# Nanobody contacts on a winged helix-turn-helix domain

The residue that stands out most at this site is a phenylalanine on a target helix: a flat, greasy side chain with several binder loops gathered around it. The target is a winged helix-turn-helix domain-containing protein from Bacillota, possibly only one domain of it. Such domains commonly bind DNA. The binder is a nanobody. All structures here are computed, and so is the direction of every binding change; no measurement confirms them.

Target sequence: MLECGQPSPADDGMTFGELTIYQKSRRVVCAGQEVQLTPKEFDILFFLSQNPGVVFTKEQLYQAVWMEPYYTADSNIMAFIRKLRKKIEPNPDAPQYILTVWGIGYQFSDRL

Starting nanobody, the first template: QVQLQESGGGLVQPGGSLRLSCAASGSPLGTVLWGWYRQDPGKGRELVALILFDGYTSYAGSVKGRFTISRDNAKNTVYLEMSSLKPEDTAVYYCNALVRTSPGTIDSFWGQGTQVTVSS

Folding the sequences together gives this model.
């Protein structure tokens, strides 16, 4: 009898409100529905979610995920945050998971 | 592959000090972030301190000014210097590392935990 799609030993999900992040399988489930993220979108979400309440600058977040120096004329990270919010936030214009801290950067909410 | 091992926990009197260490083994491409977390029974893990690849540090408000995170990249080790310890600091302390395991992948690894008990 073949086990189709059966996972390896437990892929422990981390749950924040209705958002669950599975590290080993790189899966995200939001309100019971799997959400397809690009590799960089997943890495951004994963990095932020591991440090709830900590505010990271755009430069820090970019360098953590890309392992490259940040170029200030490039707004890549803002576009990735916008796309990520559209996929996981119930209301992307009033986010509850990935918050903007004006003049500083981004944080994963510690109030979920 | 990557494994983290904490040490340095124990029993200490209020006002005392401890130094926690966490050594990583394996062959990571690079450590993005080290963190120390703590957990009381029946509660989730609480971030205590982190140190980012660029040397940036962040602390929980409850430990700020009393705890210091530092790292030794040559030894693949992170430290938590804890001073002015209070009974409220009693917990199992966990080391966490976010590590690049391949060019496109960041993975999280956890140690087994070390008990810190602050009691007279």
């Amino acid at each position: 009898m073949l086990e189709c799609g059966q996972p390896s030993p437990a892929d422990d999900g981390m749950t924040f409100g209705e958002l669950t992040i599975y590290q080993k399988s790189r899966r995200v489930v939001c309100a019971g529905q799997e959400v397809q993220l690009t590799p960089k979108e997943f890495d951004i979400l994963f990095f932020l979610s591991q440090n709830p309440g900590v505010v990271f600058t755009k430069e820090q977040l970019y360098q953590a995920v890309w392992m490259e120096p940040y170029y200030t004329a490039d707004s890549n990270i803002m576009a990735f945050i916008r796309k990520l919010r559209k996929k996981i936030e119930p209301n992307p214009d009033a986010p509850q998971y990935i918050l903007t801290v004006w003049g500083i950067g981004y944080q994963f909410s510690d109030r979920l | 592959q990557v494994q983290l091992q904490e040490s340095g926990g124990g029993l200490v009197q209020p006002g005392g000090s401890l130094r926690l260490s966490c050594a990583a083994s394996g062959s990571p491409l690079g450590t993005v972030l080290w963190g120390w977390y703590r957990q009381d029974p029946g509660k989730g893990r609480e971030l205590v301190a982190l140190i980012l690849f660029d040397g940036y540090t962040s602390y929980a408000g409850s430990v700020k000014g009393r705890f210091t995170i530092s790292r030794d990249n040559a030894k693949n080790t992170v430290y938590l210097e804890m001073s002015s310890l209070k009974p409220e600091d009693t917990a199992v302390y966990y080391c966490n590392a976010l590590v690049r395991t391949s060019p496109g992948t960041i993975d999280s690894f956890w140690g087994q935990g070390t008990q810190v008990t602050v009691s007279s």

That phenylalanine is Phe47. In the starting model, the binder's Val32, Leu33, Leu52 and Leu98 all pack on it. Around it lie the target's Phe46, Gln50, Phe56, Gln60 and Ala64, with Asp43, Met67 and Gln23 further out. Each mutant below is compared with the template, meaning the best design so far.

## Phe47 and its surroundings

The first mutant combines L52I in CDR2 with S108D in CDR3. Leu52 packs on the target's Phe47, Phe56 and Gln60. Ser108 packs on Phe46 and hydrogen-bonds to Gln23 through its backbone and to Gln50 through its side chain. The mutant is predicted to bind far worse, and the template stays. The model finds no reliable placement, so there are no new contacts to read. Asp108 may be a poor fit because it brings a charge to a spot held by a small neutral side chain.

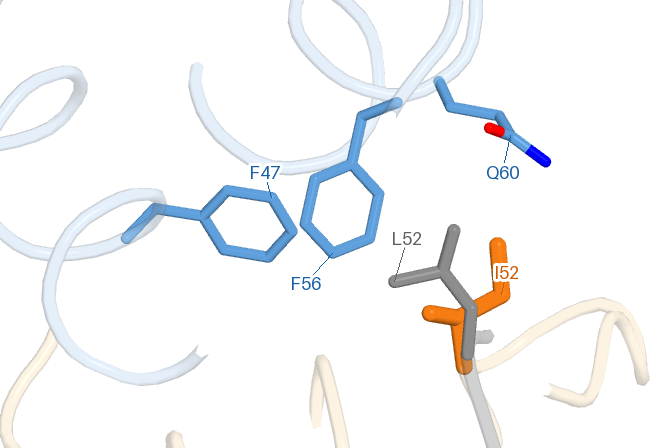
Close-up of L52I laid onto the template's pose, with the old side chain in gray, the new one in orange and the target's Phe47, Phe56 and Gln60 in blue. Only one of the repeated predictions is pictured each time, with dashes for its possible hydrogen bonds; some don't hold up in repeat predictions, and the text doesn't count them.

Next come L33S in CDR1 and D107E in CDR3. Leu33 packs on Phe47 and Phe56, while Asp107 only grazes Gln23 and Phe46. In silico, this pair underperforms the template by a wide margin and is dropped. Again the modelled pose is unreliable. A likely factor is that serine, small and polar, offers little to two aromatic rings.

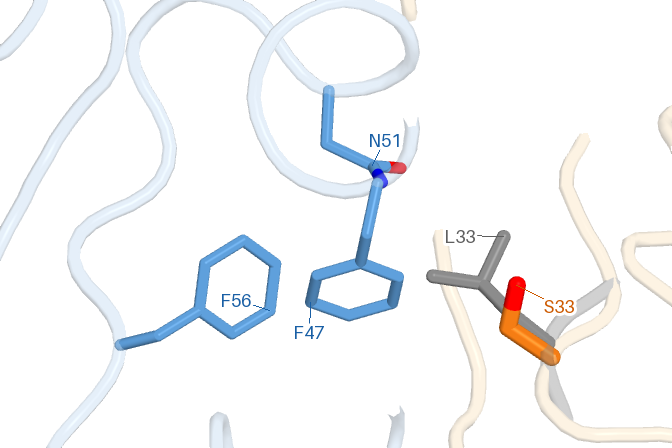
Close-up of L33S with the target's Phe47, Asn51 and Phe56.

V32T and L98A are then tried together. Val32 packs on Phe47 and Ala64, and Leu98 on Phe47 and Gln50. Predicted affinity decreases sharply, so neither edit is kept. No dependable arrangement emerges from the model. Both edits probably weaken the greasy contact with Phe47, one by adding polarity and the other by removing bulk.

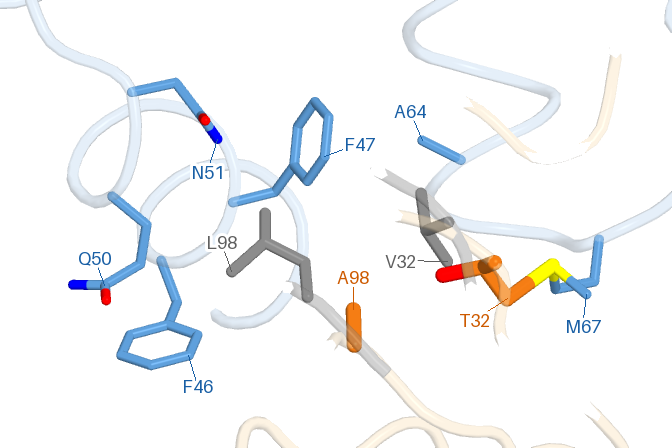
Close-up of V32T and L98A with the target's Phe46, Phe47, Gln50, Asn51, Ala64 and Met67.

Another mutant carries L52M, D107N and S108R. The old residues are those already described: Leu52 against Phe47, Phe56 and Gln60, Asp107 at the edge of Gln23 and Phe46, and Ser108 bonded to Gln23 and Gln50. The combination is predicted to be damaging, though less so than the earlier ones, and the template holds. With no trustworthy pose, blame cannot be assigned; the long, charged Arg108 may be hard to fit where serine sits.

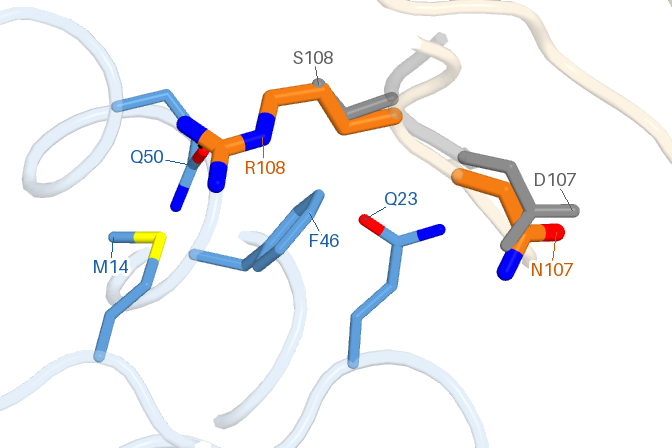
Close-up of S108R and D107N with the target's Met14, Gln23, Phe46 and Gln50.

## Asp43, Met67 and the middle of CDR3

This mutant brings G30R in CDR1 with R100Y and I106L in CDR3. Gly30 has no steady target contact. Arg100 packs on Met67 and hydrogen-bonds to the backbone of Ala64 and Val65, but sits close to the target's Lys40, which has the same charge. Ile106 packs on Asp43. The mutant outperforms the template in silico, and all three edits are carried forward. Arg30 now packs on Met67, Tyr100 keeps its hydrogen bonds and adds packing on Val65, and Leu106 reaches Phe46 as well as Asp43. Relief of the repulsion near Lys40 may contribute, but the three edits are not separated.

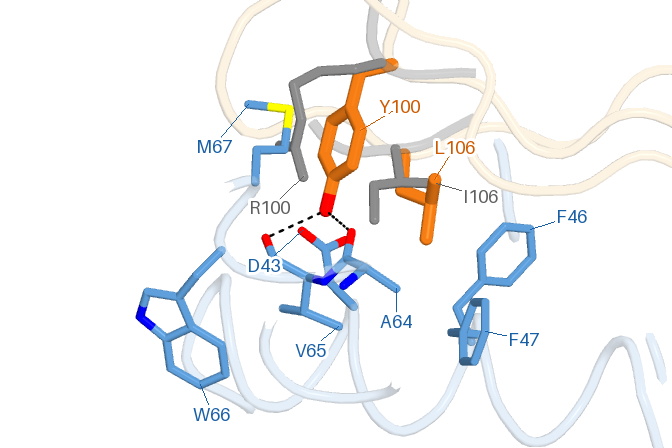
Close-up of R100Y and I106L with the target's Asp43, Phe46, Phe47, Ala64, Val65, Trp66 and Met67.

L52R and F53M follow, both in CDR2. Leu52 packs on Phe47, Phe56 and Gln60, and Phe53 on Gln63 and Ala64. The pair is predicted to bind far worse and is rejected. The model loses its confident placement. The simplest inference is that Arg52 puts a charge among aromatic residues that favor a greasy partner.

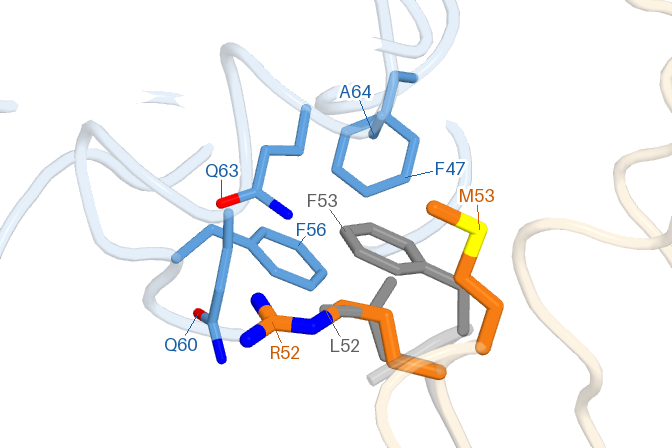
Close-up of L52R and F53M laid onto the template's pose, with the target's Phe47, Phe56, Gln60, Gln63 and Ala64.

Phe53 changes again in F53Y, this time beside L106R. Phe53 still packs on Gln63 and Ala64, and Leu106 on Asp43 and Phe46. Predicted affinity falls steeply, leaving the template as it was. No new contacts can be read with confidence. For Arg106, any attraction to Asp43 apparently does not make up for placing a charge against Phe46, though F53Y may share the cost.

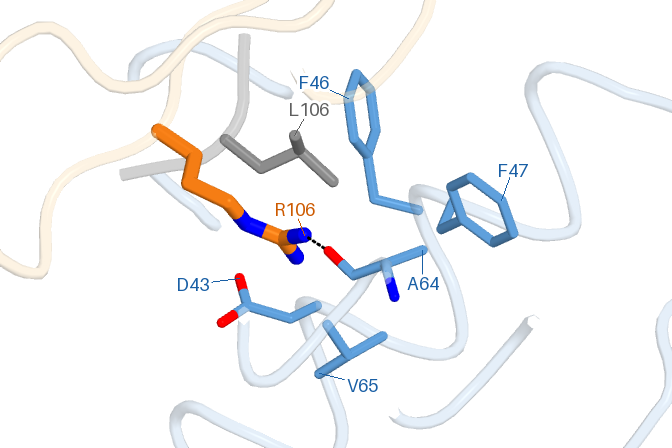
Close-up of L106R with the target's Asp43, Phe46, Phe47, Ala64 and Val65.

## Gln60, Ala64 and the Gln23 edge

Here Y56S in CDR2 is paired with D107L in CDR3. Tyr56 makes only light contact with Val54, Val55 and Gln60, and Asp107 is similarly marginal at Gln23 and Phe46. The pair is predicted to be advantageous and becomes the template. Ser56 hydrogen-bonds to Gln60, and Leu107 packs on Gln23. Elsewhere, Tyr100 gains a hydrogen bond to Asp43 and Gly104 a backbone one to Arg26, while Leu50 loses its packing on Asn51 and Tyr100 its bond to the Ala64 backbone. Two marginal residues becoming real contacts may explain the gain, with no way to divide the credit.

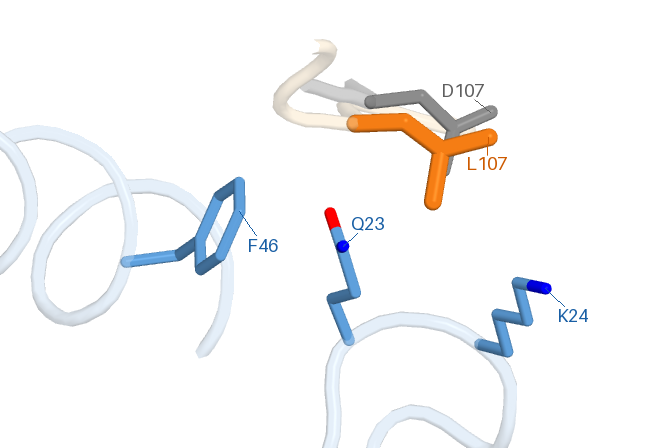
Close-up of D107L with the target's Gln23, Lys24 and Phe46.

V32P and S58N form the next mutant. Val32 packs on Phe47 and Ala64; Ser58, in CDR2, has no steady contact. The mutant is predicted to bind better, and both edits enter the template. The pose shifts: Pro32 packs on Ala64 and Met67, and Asn58 lightly touches Val54. Tyr37 trades its bond to the Gln50 backbone for one to Asn51, on which Leu50 packs again, but Leu33 loses Phe56 and Leu52 loses Phe47. Gains and losses are mixed, so the contacts do not clearly explain the improvement.

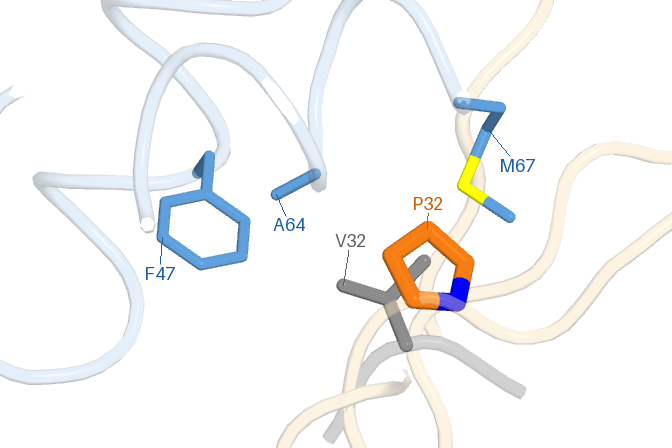
Close-up of V32P with the target's Phe47, Ala64 and Met67.

S56N, T105Y and L106E are tested together. Ser56 hydrogen-bonds to Gln60, Thr105 brushes Arg26, and Leu106 packs on Asp43 and Phe46. The result is predicted to be severely damaging, and the template is unchanged. The model gives no firm pose. Glu106 would set a negative charge near the target's negative Asp43, a plausible source of trouble.

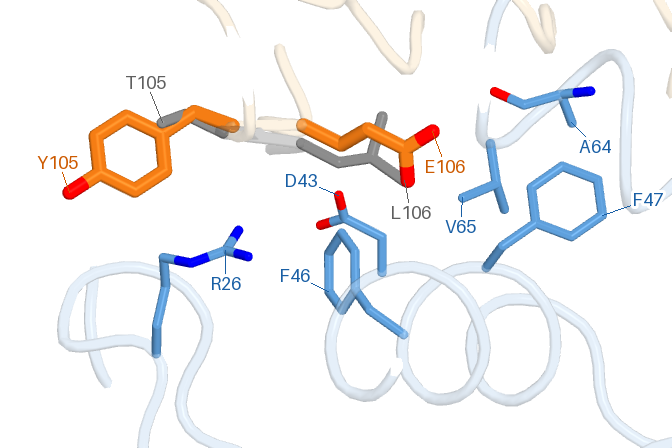
Close-up of L106E and T105Y with the target's Arg26, Asp43, Phe46, Phe47, Ala64 and Val65.

## Gln23, Phe46 and Gln50

P103S and S108N both lie in CDR3. Pro103 has no steady target contact, and Ser108 now packs on Phe46 and keeps its backbone hydrogen bond to Gln23. The mutant is predicted to be tolerated, roughly level with the template, which is retained. Asn108 adds packing and a hydrogen bond at Gln50, its amide suiting a polar partner. Tyr37 and Leu50 lose Asn51, however, and Gly104 loses Arg26, which may cancel the benefit.

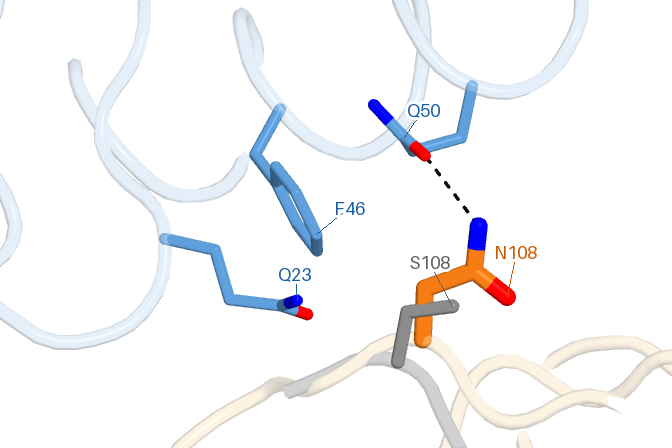
Close-up of S108N with the target's Gln23, Phe46 and Gln50.

In R30E with L52V, Arg30 starts out packed on Met67 and Leu52 on Phe56 and Gln60. This mutant underperforms in silico, and the template remains. Glu30 still packs on Met67, but Val52 keeps only Phe56. Valine's shorter side chain may account for part of the loss, although the charge reversal at position 30 is not ruled out.

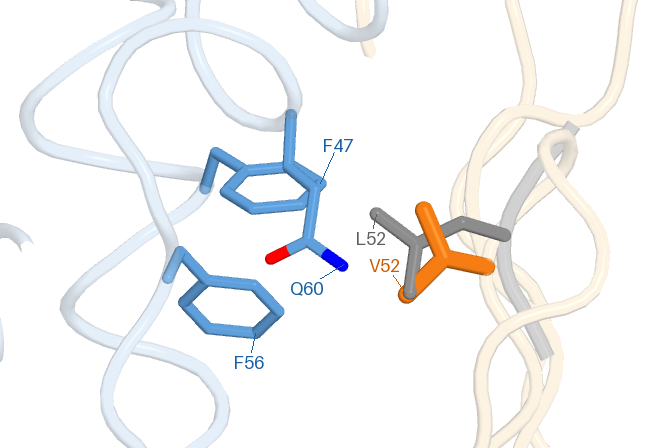
Close-up of L52V with the target's Phe47, Phe56 and Gln60.

S108N returns with two CDR1 edits, T31I and W34M. Neither Thr31 nor Trp34 has a steady target contact, and Ser108 holds Gln23 and Phe46 as before. Predicted affinity is essentially unchanged, so the template stands. Asn108 again bonds to Gln50, and Ile31 just reaches Met67. Leu33 regains Phe56 and Leu52 regains Phe47, while Tyr37 and Leu50 lose Asn51. The exchange looks balanced.

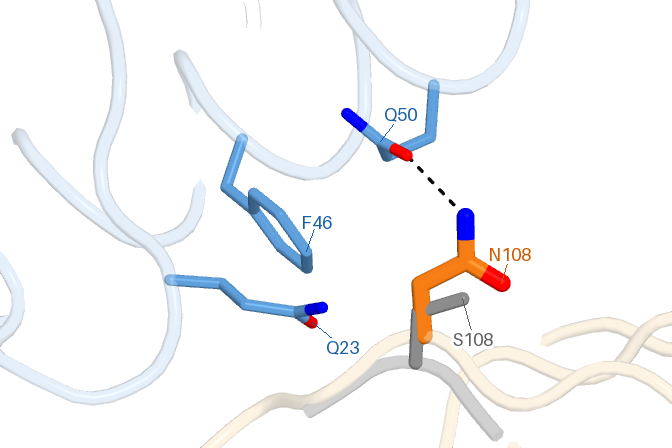
Close-up of S108N, in the mutant with T31I and W34M, with the target's Gln23, Phe46 and Gln50.

## Tyr100 between Asp43 and Met67

P32V and Y100R revert two earlier edits at once. Pro32 packs on Ala64 and Met67. Tyr100 packs on Asp43, Val65 and Met67 and hydrogen-bonds to Asp43 and the Val65 backbone. The double reversion is predicted to bind worse and is not adopted. Val32 keeps the same contacts as proline. Arg100 forms a salt bridge with Asp43 but again sits near Lys40, whose like charge may offset it; Leu98 also loses Gln50, and Gly104 loses Arg26.

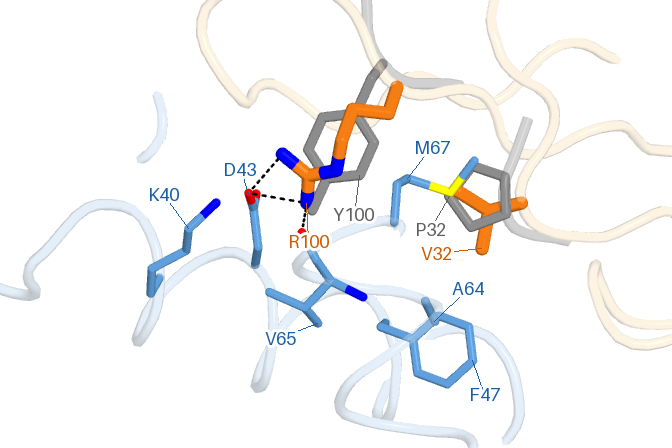
Close-up of Y100R and P32V with the target's Lys40, Asp43, Phe47, Ala64, Val65 and Met67.

A further mutant has R30K, S56R and S108T. Arg30 packs on Met67, Ser56 hydrogen-bonds to Gln60, and Ser108 holds Gln23 and Phe46. It is predicted to bind far worse, and the template is kept. Lys30 and Thr108 preserve the old contacts. Arg56 gives up Gln60 for packing and a salt bridge at Glu59. These contacts do not explain so large a drop.

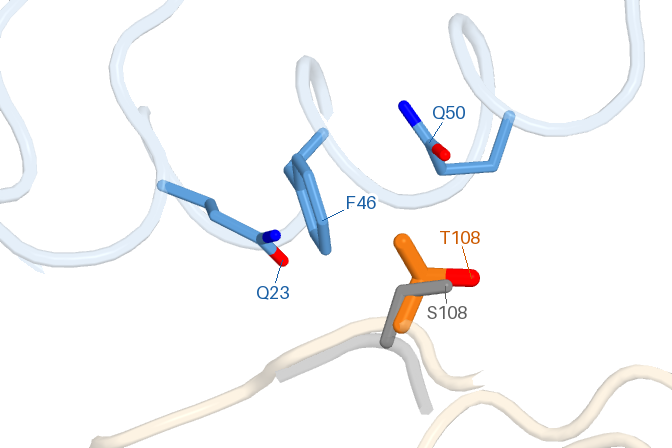
Close-up of S108T with the target's Gln23, Phe46 and Gln50.

Y100D is combined with S108K. Tyr100 has its packing and hydrogen bonds around Asp43, Val65 and Met67, and Ser108 its usual hold on Gln23 and Phe46. A large decrease in predicted affinity follows, and both edits are discarded. Lys108 adds contacts at Gln50 and Leu98 gains Phe46, but Tyr37 loses Asn51 and Asp100 has no steady contact at all. Its negative charge is probably unwelcome near Asp43.

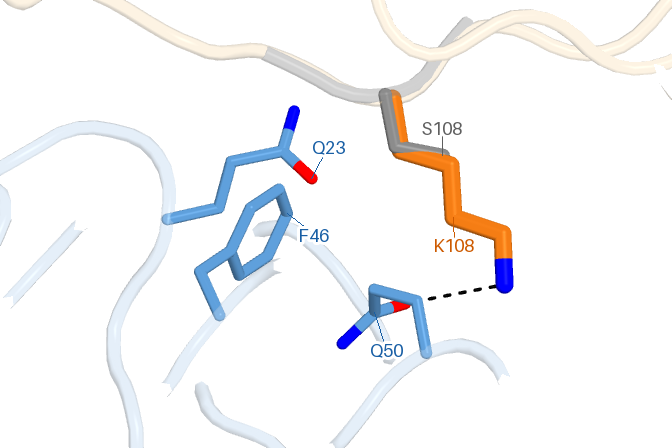
Close-up of S108K with the target's Gln23, Phe46 and Gln50.

V99I accompanies another S108N. Val99 has no steady target contact, and Ser108 touches Gln23 and Phe46. The mutant performs on par with the template in silico and does not replace it. Ile99 still makes no steady contact. Asn108 gains Gln50 once more, and Tyr37 and Leu50 once more lose Asn51, a trade that may leave little net change.

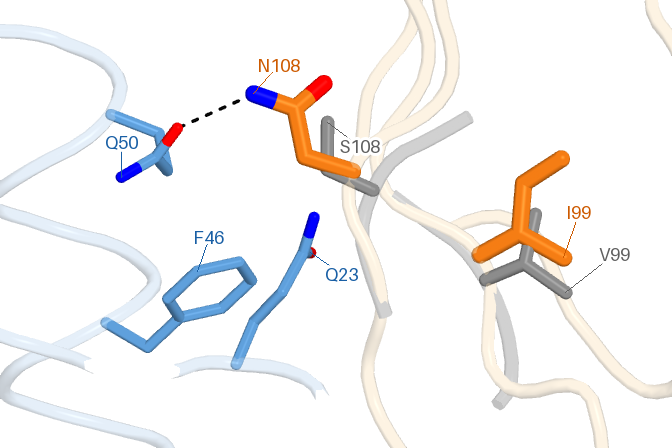
Close-up of S108N and V99I with the target's Gln23, Phe46 and Gln50.

N58T and Y100W come next. Asn58 lightly touches Val54, and Tyr100 makes its packing and hydrogen bonds around Asp43, Val65 and Met67. The change is predicted to be neutral, and the template stays. Thr58 touches Val54 just as lightly. Trp100 keeps all the packing but swaps the old hydrogen bonds for one to the Ala64 backbone. A large aromatic side chain seems to be enough here.

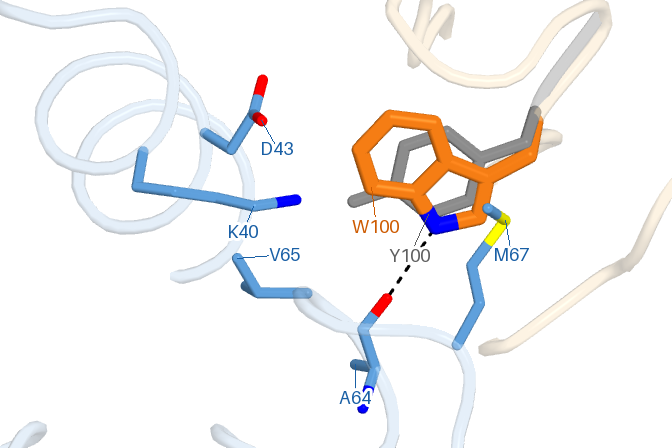
Close-up of Y100W with the target's Lys40, Asp43, Ala64, Val65 and Met67.

L98I, Y100G and L106F alter three CDR3 positions. Leu98 packs on Phe47 and Gln50, Tyr100 on Asp43, Val65 and Met67, and Leu106 on Asp43 and Phe46. The mutant is predicted to be heavily damaging, so the template survives. Ile98 keeps its contacts, Phe106 spreads over Ala64, Val65 and Met67 too, and Ser108 gains Gln50. Gly100 merely grazes Met67, and the missing side chain is the likeliest weakness.

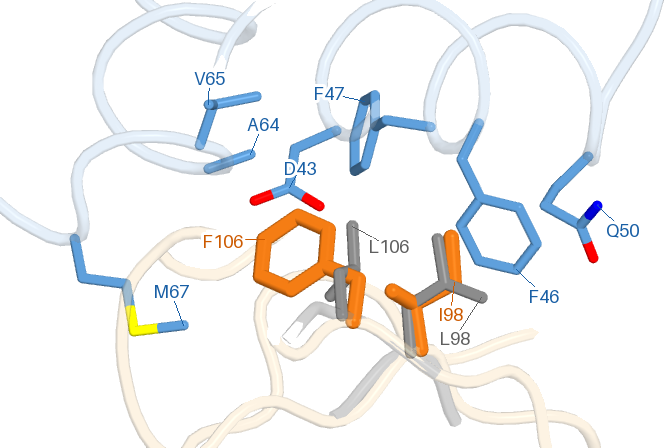
Close-up of L106F and L98I with the target's Asp43, Phe46, Phe47, Gln50, Ala64, Val65 and Met67.

The overall best is therefore the template set by V32P and S58N, which also carries G30R, Y56S, R100Y, I106L and D107L. It is predicted to bind far better than the starting nanobody.

Best design: QVQLQESGGGLVQPGGSLRLSCAASGSPLRTPLWGWYRQDPGKGRELVALILFDGSTNYAGSVKGRFTISRDNAKNTVYLEMSSLKPEDTAVYYCNALVYTSPGTLLSFWGQGTQVTVSS

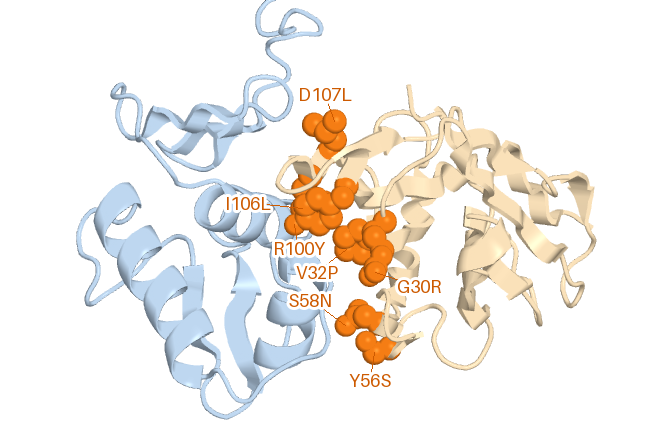
The whole complex of the best design, with the target in pale blue, the binder in pale orange and the side chains that differ from the start as orange spheres.

## What this target wants from a binder

The predictions favor a greasy core around Phe47 and Phe56, supplied by Leu33, Leu52 and Leu98. Every replacement tried at these positions sits in a losing mutant, though always with other edits, so the cost of each one alone is unknown. Phe53 belongs with this group, on the same evidence.

Position 100 calls for a large aromatic side chain: tyrosine and tryptophan score alike, while mutants with arginine, aspartate or glycine there do worse. Position 106 favors leucine against Asp43 and Phe46; both mutants that place a charge there fare badly, and phenylalanine is untested without Y100G.

At the polar edge, position 108 accepts serine or asparagine beside Gln23 and Gln50, whereas the mutants with charged residues there all lose, in mixed company. Small Ser56 suits Gln60, and Leu107 suits Gln23, each with support only from a paired edit. Pro32 and Arg30 also arrive in winning combinations, but their contacts alone do not show why they help.

Above all, the predictions advise against putting charge into the greasy core, and against counting a new salt bridge or hydrogen bond as a gain before checking what is lost elsewhere.